# Tuning a nanobody against cytochrome c

The target is cytochrome c from Desulfuromonadales.

Target sequence: MNKSILFFSLFFLLAVQGQANEAPSLSLGKTLFESTELGSKGKSCQTCHSQGKGLDMIGDFNDEELKDIINACLRDALGGKLISVESQEMVALLAYVRKFQKR

Starting nanobody, numbered sequentially along the chain: QVQLVESGGGLVQAGGSLRLSCAASGRTRSISAMGWFRQAPGKEREFVAVVGVFSSWTDYAHSVKGRFTISRDNAKNTVYLQMNSLKPEDTAVYYCAVTTYRSYTGEPDYWGQGTQVTVSS

Predicted starting complex, target first:
Amino acid sequence: MNKSILFFSLFFLLAVQGQANEAPSLSLGKTLFESTELGSKGKSCQTCHSQGKGLDMIGDFNDEELKDIINACLRDALGGKLISVESQEMVALLAYVRKFQKR
Amino acid sequence: QVQLVESGGGLVQAGGSLRLSCAASGRTRSISAMGWFRQAPGKEREFVAVVGVFSSWTDYAHSVKGRFTISRDNAKNTVYLQMNSLKPEDTAVYYCAVTTYRSYTGEPDYWGQGTQVTVSS
Repeated sequence: MNKSILFFSLFFLLAVQGQANEAPSLSLGKTLFESTELGSKGKSCQTCHSQGKGLDMIGDFNDEELKDIINACLRDALGGKLISVESQEMVALLAYVRKFQKR
Repeated sequence: QVQLVESGGGLVQAGGSLRLSCAASGRTRSISAMGWFRQAPGKEREFVAVVGVFSSWTDYAHSVKGRFTISRDNAKNTVYLQMNSLKPEDTAVYYCAVTTYRSYTGEPDYWGQGTQVTVSS
């Protein structure tokens, strides 16, 4: 499959599919944080972390480590699948979770 | 990389209680979950209970729900298994196990050496 189709459309209108001109989406991050559909257990990140409970020390982890931690929680706590650490979904979740860090 | 030391095993009468402890040391910053498995003679090792490090989620094997409680002391990197209403079929070697957030499978990455629990009738 050639990226050519995506490149032209990537560019203008297709690039606006949430790639370049959307800031890391705090609204998408919040939606994912609250979603009970990321796993099989009927739970969300917010189920355990409402109001950022237990997230005040995440500043001790760099972005790569925290993405791995998010995936471990998706798999183990929510019964979900890992998501790509480069995806817009992971980037959005990371950005939203970082709002709760204190240090 | 991570060392696990269990304690608290022993001989106890049916209906009694016992509390297991497991202290983690070494590169504990990577631990994402801590838990317990057990293996009775002639049987395969089986899951008992698990608790998450970054949240308070827990899970239990059906055979121990309501009787066993897992908990963790965040400051000490220590997990506990409170075992109440013990039955002879709980007799086994109990193993502490940890999963790190670098694991892609979710299977335990490190194991303790085990502590014997024997429940007499």

All structures and binding effects here are model predictions, so experiments could tell a different story.

## Round 1: F54Y and Y101D

Swapping in F54Y and Y101D sends predicted affinity far lower. In the starting nanobody, F54 in CDR2 nestles against the target's M57, F61 and I69, while Y101 in CDR3 covers F61, E65, D68 and I69. The variant has no reliable pose. Adding a hydroxyl to a greasy patch and an acid beside other acids could each hurt.

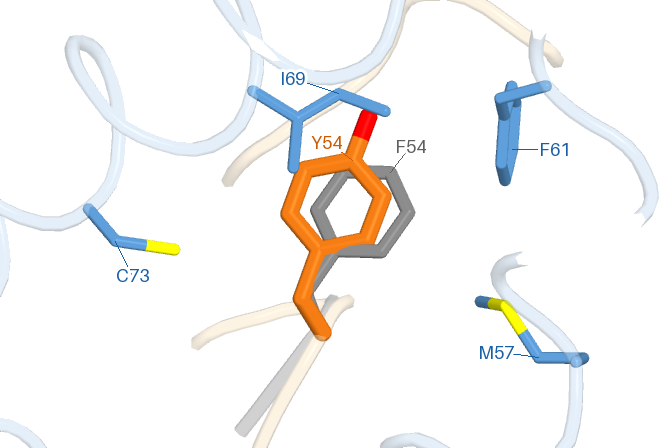
F54Y near the target's M57, F61 and I69, with the old side chain gray, the new one orange and target residues blue. Throughout, dashed lines are the polar contacts of just the one model drawn; some don't hold up in repeat predictions, and the text doesn't count them.

## Round 2: T100Y

T100Y performs about the same in silico. Threonine and tyrosine alike only graze the target's R75 from this CDR3 position, so the starting design remains the running best.

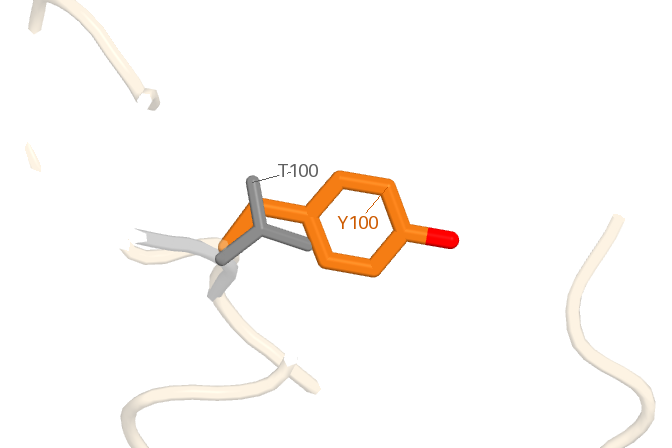
T100Y, with no target residue close enough to draw.

## Round 3: Y101I and T105Y

The pair Y101I and T105Y underperforms heavily in silico, and no dependable pose emerges. T105 in CDR3 only brushes the target's R75, so losing Y101's broad ring is the likelier cause, though the added bulk at 105 could contribute.

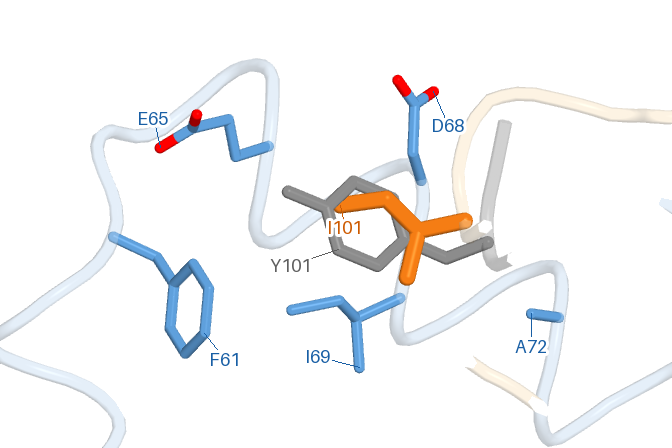
Y101I beside the target's F61, E65, D68, I69 and A72.

## Round 4: S103Y

With S103Y, predicted affinity is lower. S103 in CDR3 hydrogen bonds through its backbone to the target's R75, while tyrosine keeps no lasting contact. Tyrosine has the same backbone atoms, so its bulk may be shifting the loop.

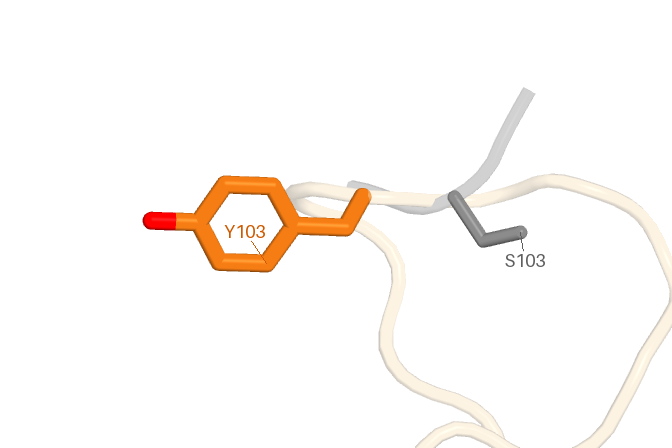
S103Y, with no target residue within drawing range.

## Round 5: T99Y

T99Y underperforms in silico. The CDR3 threonine skims the target's R75 and D76, and tyrosine loses even that. Such faint contacts explain little, but a large side chain may fit the loop poorly.

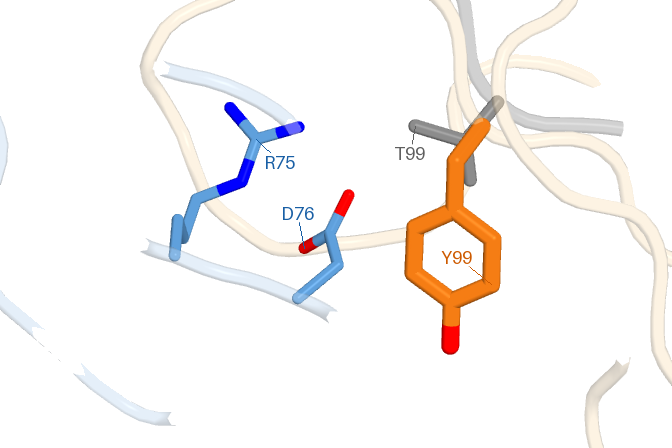
T99Y near the target's R75 and D76.

## Round 6: F54G and G106Q

Predicted affinity falls sharply with F54G and G106Q, and the pose becomes uncertain. Glycine removes the ring that meets the target's M57, F61 and I69. Glutamine may also constrain CDR3, where G106 lies lightly against the target's R75 and D76.

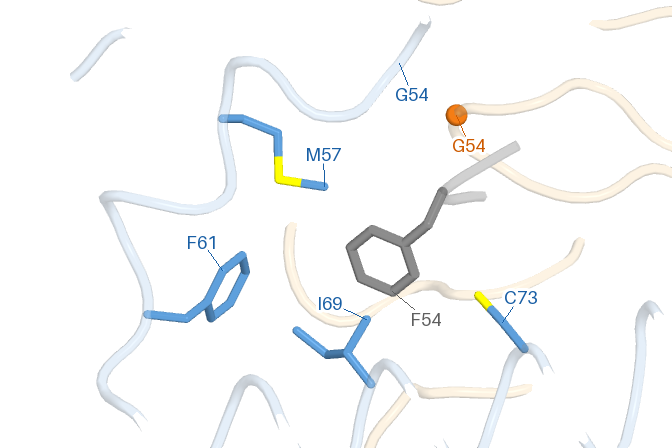
F54G with the target's M57, F61, I69 and their neighbors.

## Round 7: S55A and S56D

Together, S55A and S56D outperform the starting design in silico and become the running best. In CDR2, S55 rests on the target's C48 and H49, whereas alanine rests on C48 alone. Neither serine nor aspartate at 56 holds a steady contact. A methyl group may suit the cysteine better than a hydroxyl, but the contacts don't settle which swap helps.

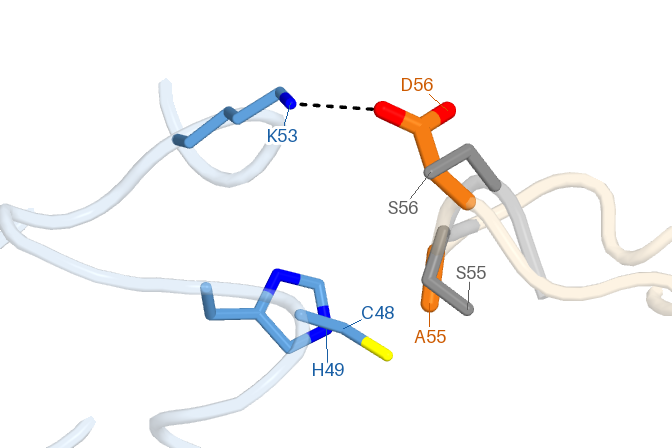
S55A and S56D near the target's C48, H49 and K53.

## Round 8: W57M and T105D

W57M with T105D gives much lower predicted affinity. W57 in CDR2 spans the target's D76 and A77, but the slimmer methionine reaches only A77. Aspartate at 105 stays marginal to the target's R75 and forms no salt bridge. Reduced coverage by the 57 side chain is a plausible cause.

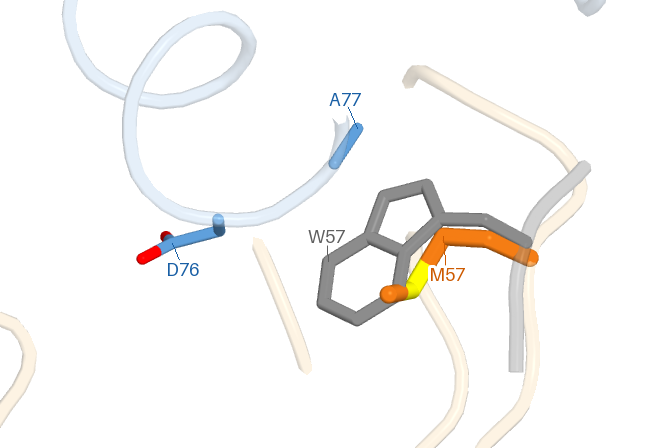
W57M beside the target's D76 and A77.

## Round 9: D56Y and W57K

D56Y plus W57K underperforms by a wide margin in silico, with no trustworthy pose. D56 has no stable target contact to lose, so suspicion again falls on removing tryptophan. Lysine could in principle pair with the target's D76, but it lacks a flat packing surface.

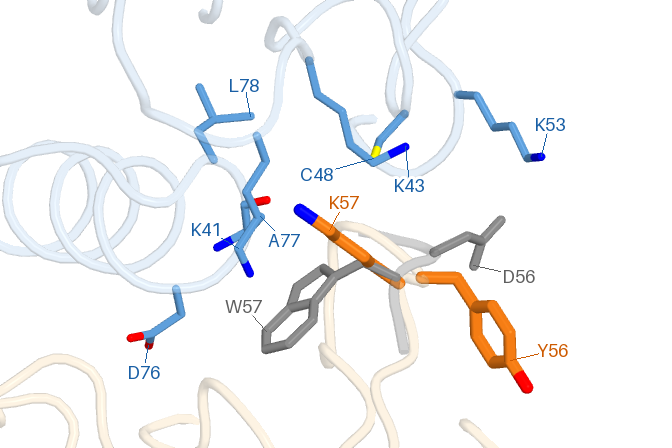
W57K and D56Y laid onto the earlier design's pose, with target residues including C48, K53, D76 and A77.

## Round 10: Y101I and G106S

Predicted affinity is lower for Y101I with G106S. In the running best, Y101 also hydrogen bonds to the target's E65. Isoleucine keeps D68 and I69 and adds A72, but gives up F61 and E65.

The nanobody's S106 hydrogen bonds to D76 and the backbone of R75. Its S32 side chain and the backbones of T100 and T105 also gain hydrogen bonds to R75. These additions apparently fail to offset the lost tyrosine.

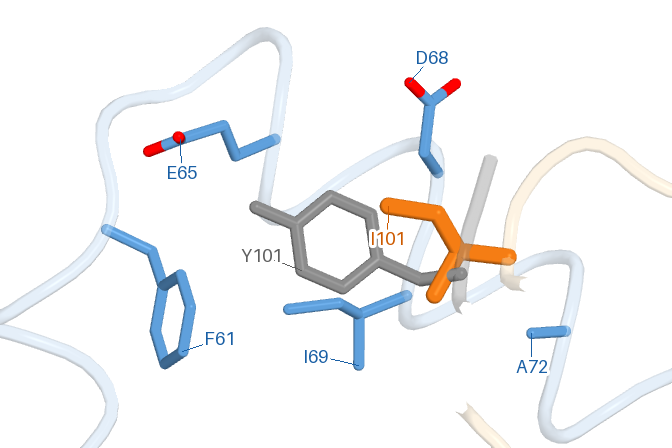
Y101I against the target's F61, E65, D68, I69 and A72.

## Round 11: Y101R

On its own, Y101R drives predicted affinity far lower. Arginine forms a salt bridge with the target's E65 and still lies along D68 and I69, but loses F61. Complementary charge seems a poor substitute for tyrosine's rigid shape.

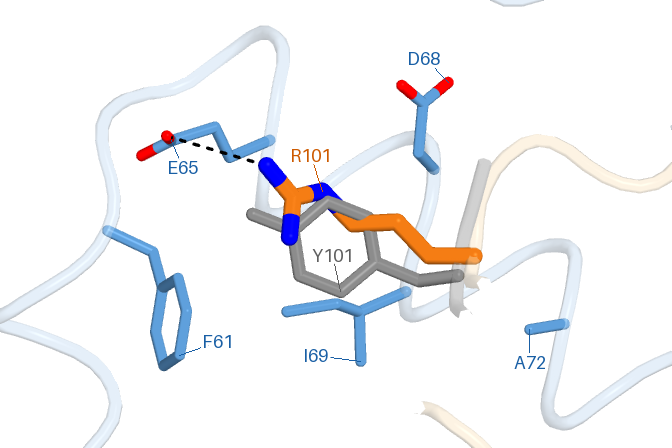
Y101R among the target's F61, E65, D68, I69 and A72.

## Round 12: S32T and Y104L

Combining S32T and Y104L yields higher predicted affinity, and both carry forward into the running best. In CDR1, threonine's extra methyl turns a glancing touch on the target's A72 into real packing. In CDR3, Y104 packs against the target's L82 and makes a backbone hydrogen bond to R75, while leucine only skirts them. The visible gain is at 32, though neither swap is tested alone.

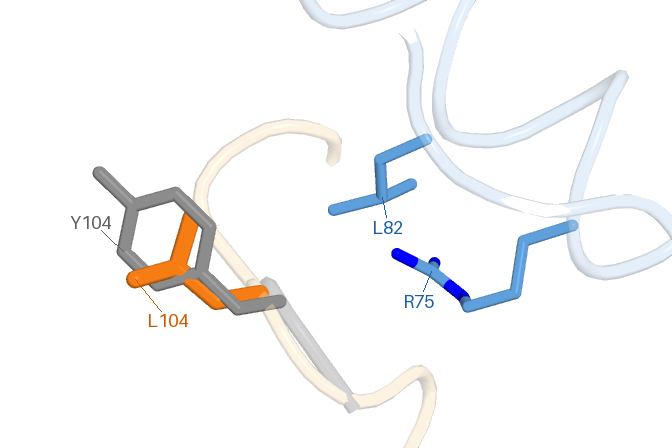
Y104L near the target's R75 and L82.

## Round 13: T32I

T32I underperforms the running best severely in silico. Isoleucine still sits on the target's A72, so the contacts don't explain the drop. The space may be too tight, or threonine's hydroxyl may matter.

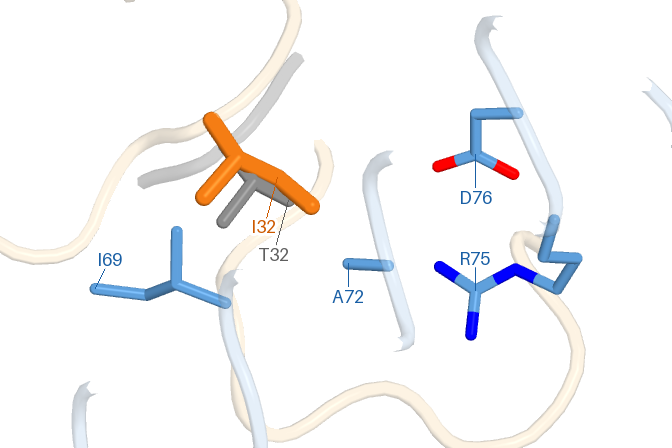
T32I with the target's I69, A72, R75 and D76.

## Round 14: Y101W and G106N

For Y101W with G106N, predicted affinity is far lower. Tryptophan keeps the packing on the target's E65, D68 and I69 and recovers F61, which Y101 no longer reaches, but drops the hydrogen bond to E65. Asparagine at 106 stays peripheral to R75 and D76.

Elsewhere, the nanobody's R102 gains a salt bridge to D68, and its T105 a backbone hydrogen bond to R75. Tyrosine's exact fit may matter more, although losing the glycine could share the blame.

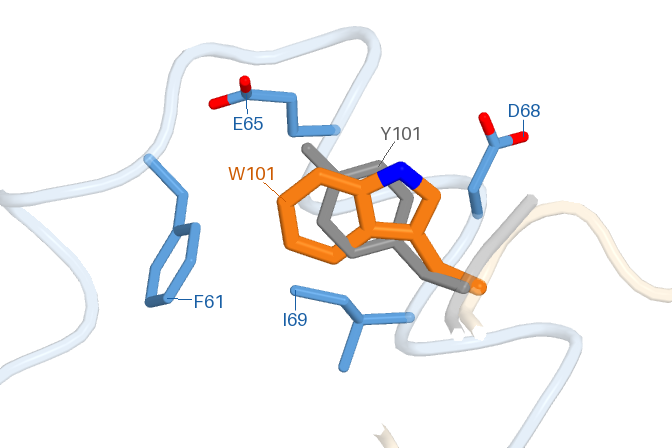
Y101W beside the target's F61, E65, D68 and I69.

## Round 15: T99R and T105L

T99R and T105L together underperform in silico. Arginine packs against the target's D76 and forms a salt bridge with it, but also comes close to the positively charged R75. Leucine at 105, like threonine, hardly reaches R75. Repulsion may outweigh the bridge, or, as with T99Y, the side chain may simply be too big.

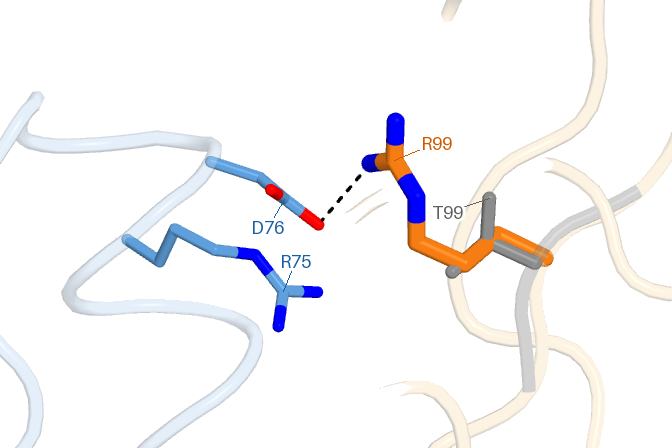
T99R next to the target's R75 and D76.

## Round 16: A33K

With A33K, predicted affinity is higher, making this the running best. The CDR1 alanine has no consistent target contact, while lysine lies against the target's D76 and forms a salt bridge. Unlike R99, it shows no close approach to R75, which may be why this charge pays off.

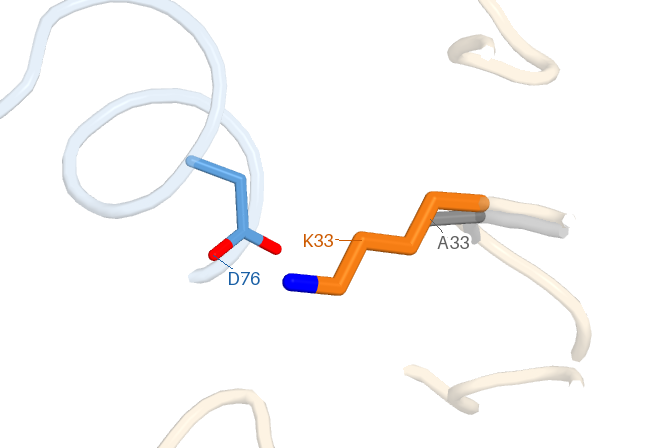
A33K with the target's D76.

## Round 17: T32L

T32L leaves predicted affinity much lower. Like isoleucine, leucine keeps the contact with the target's A72. Both results suggest that this position has little tolerance for larger, purely hydrophobic side chains.

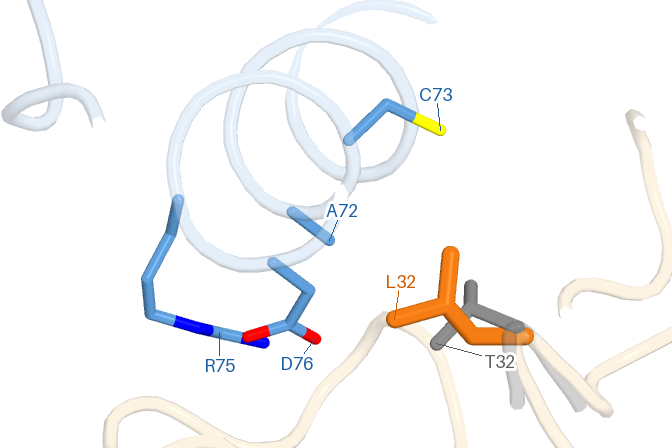
T32L near the target's A72, C73, R75 and D76.

## The overall best

The round 16 design carries S32T, A33K, S55A, S56D and Y104L. Its predicted affinity is far higher than the starting nanobody's, and its interface is modelled with confidence.

Final sequence: QVQLVESGGGLVQAGGSLRLSCAASGRTRSITKMGWFRQAPGKEREFVAVVGVFADWTDYAHSVKGRFTISRDNAKNTVYLQMNSLKPEDTAVYYCAVTTYRSLTGEPDYWGQGTQVTVSS

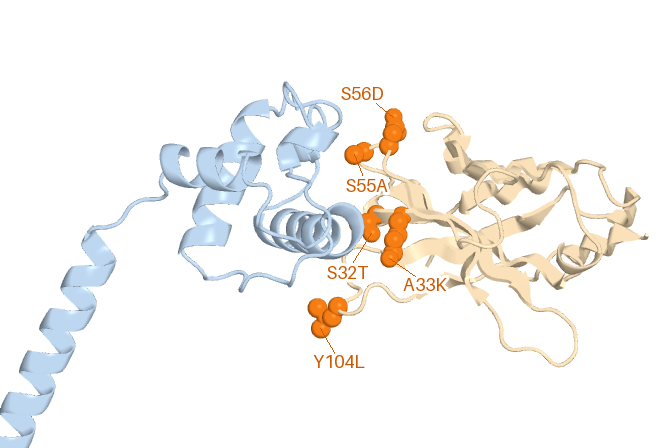
The final complex, with the target pale blue, the nanobody pale orange and side chains that differ from the start as orange spheres.

## What this target wants

The predictions favor a binder anchored by aromatic side chains. F54 covers the target's M57, F61 and I69, and W57 covers D76 and A77. Y101 lies along the helix bearing E65, D68 and I69 and hydrogen bonds to E65. Every variant replacing one of these fares worse, though only Y101R is tested alone.

Around those anchors, the predictions favor small residues: T32 against the target's A72, A55 against C48, and S103 with its backbone bonded to R75. Positive charge helps at 33, where lysine pairs with D76. The nanobody's R29, never swapped, rests on F61 and hydrogen bonds to the backbone of D60.

The predictions argue against larger hydrophobic residues at 32, bulk at 99 or 103, and probably positive charge close to the target's R75. They also argue against trading an aromatic anchor for extra hydrogen bonds or a salt bridge.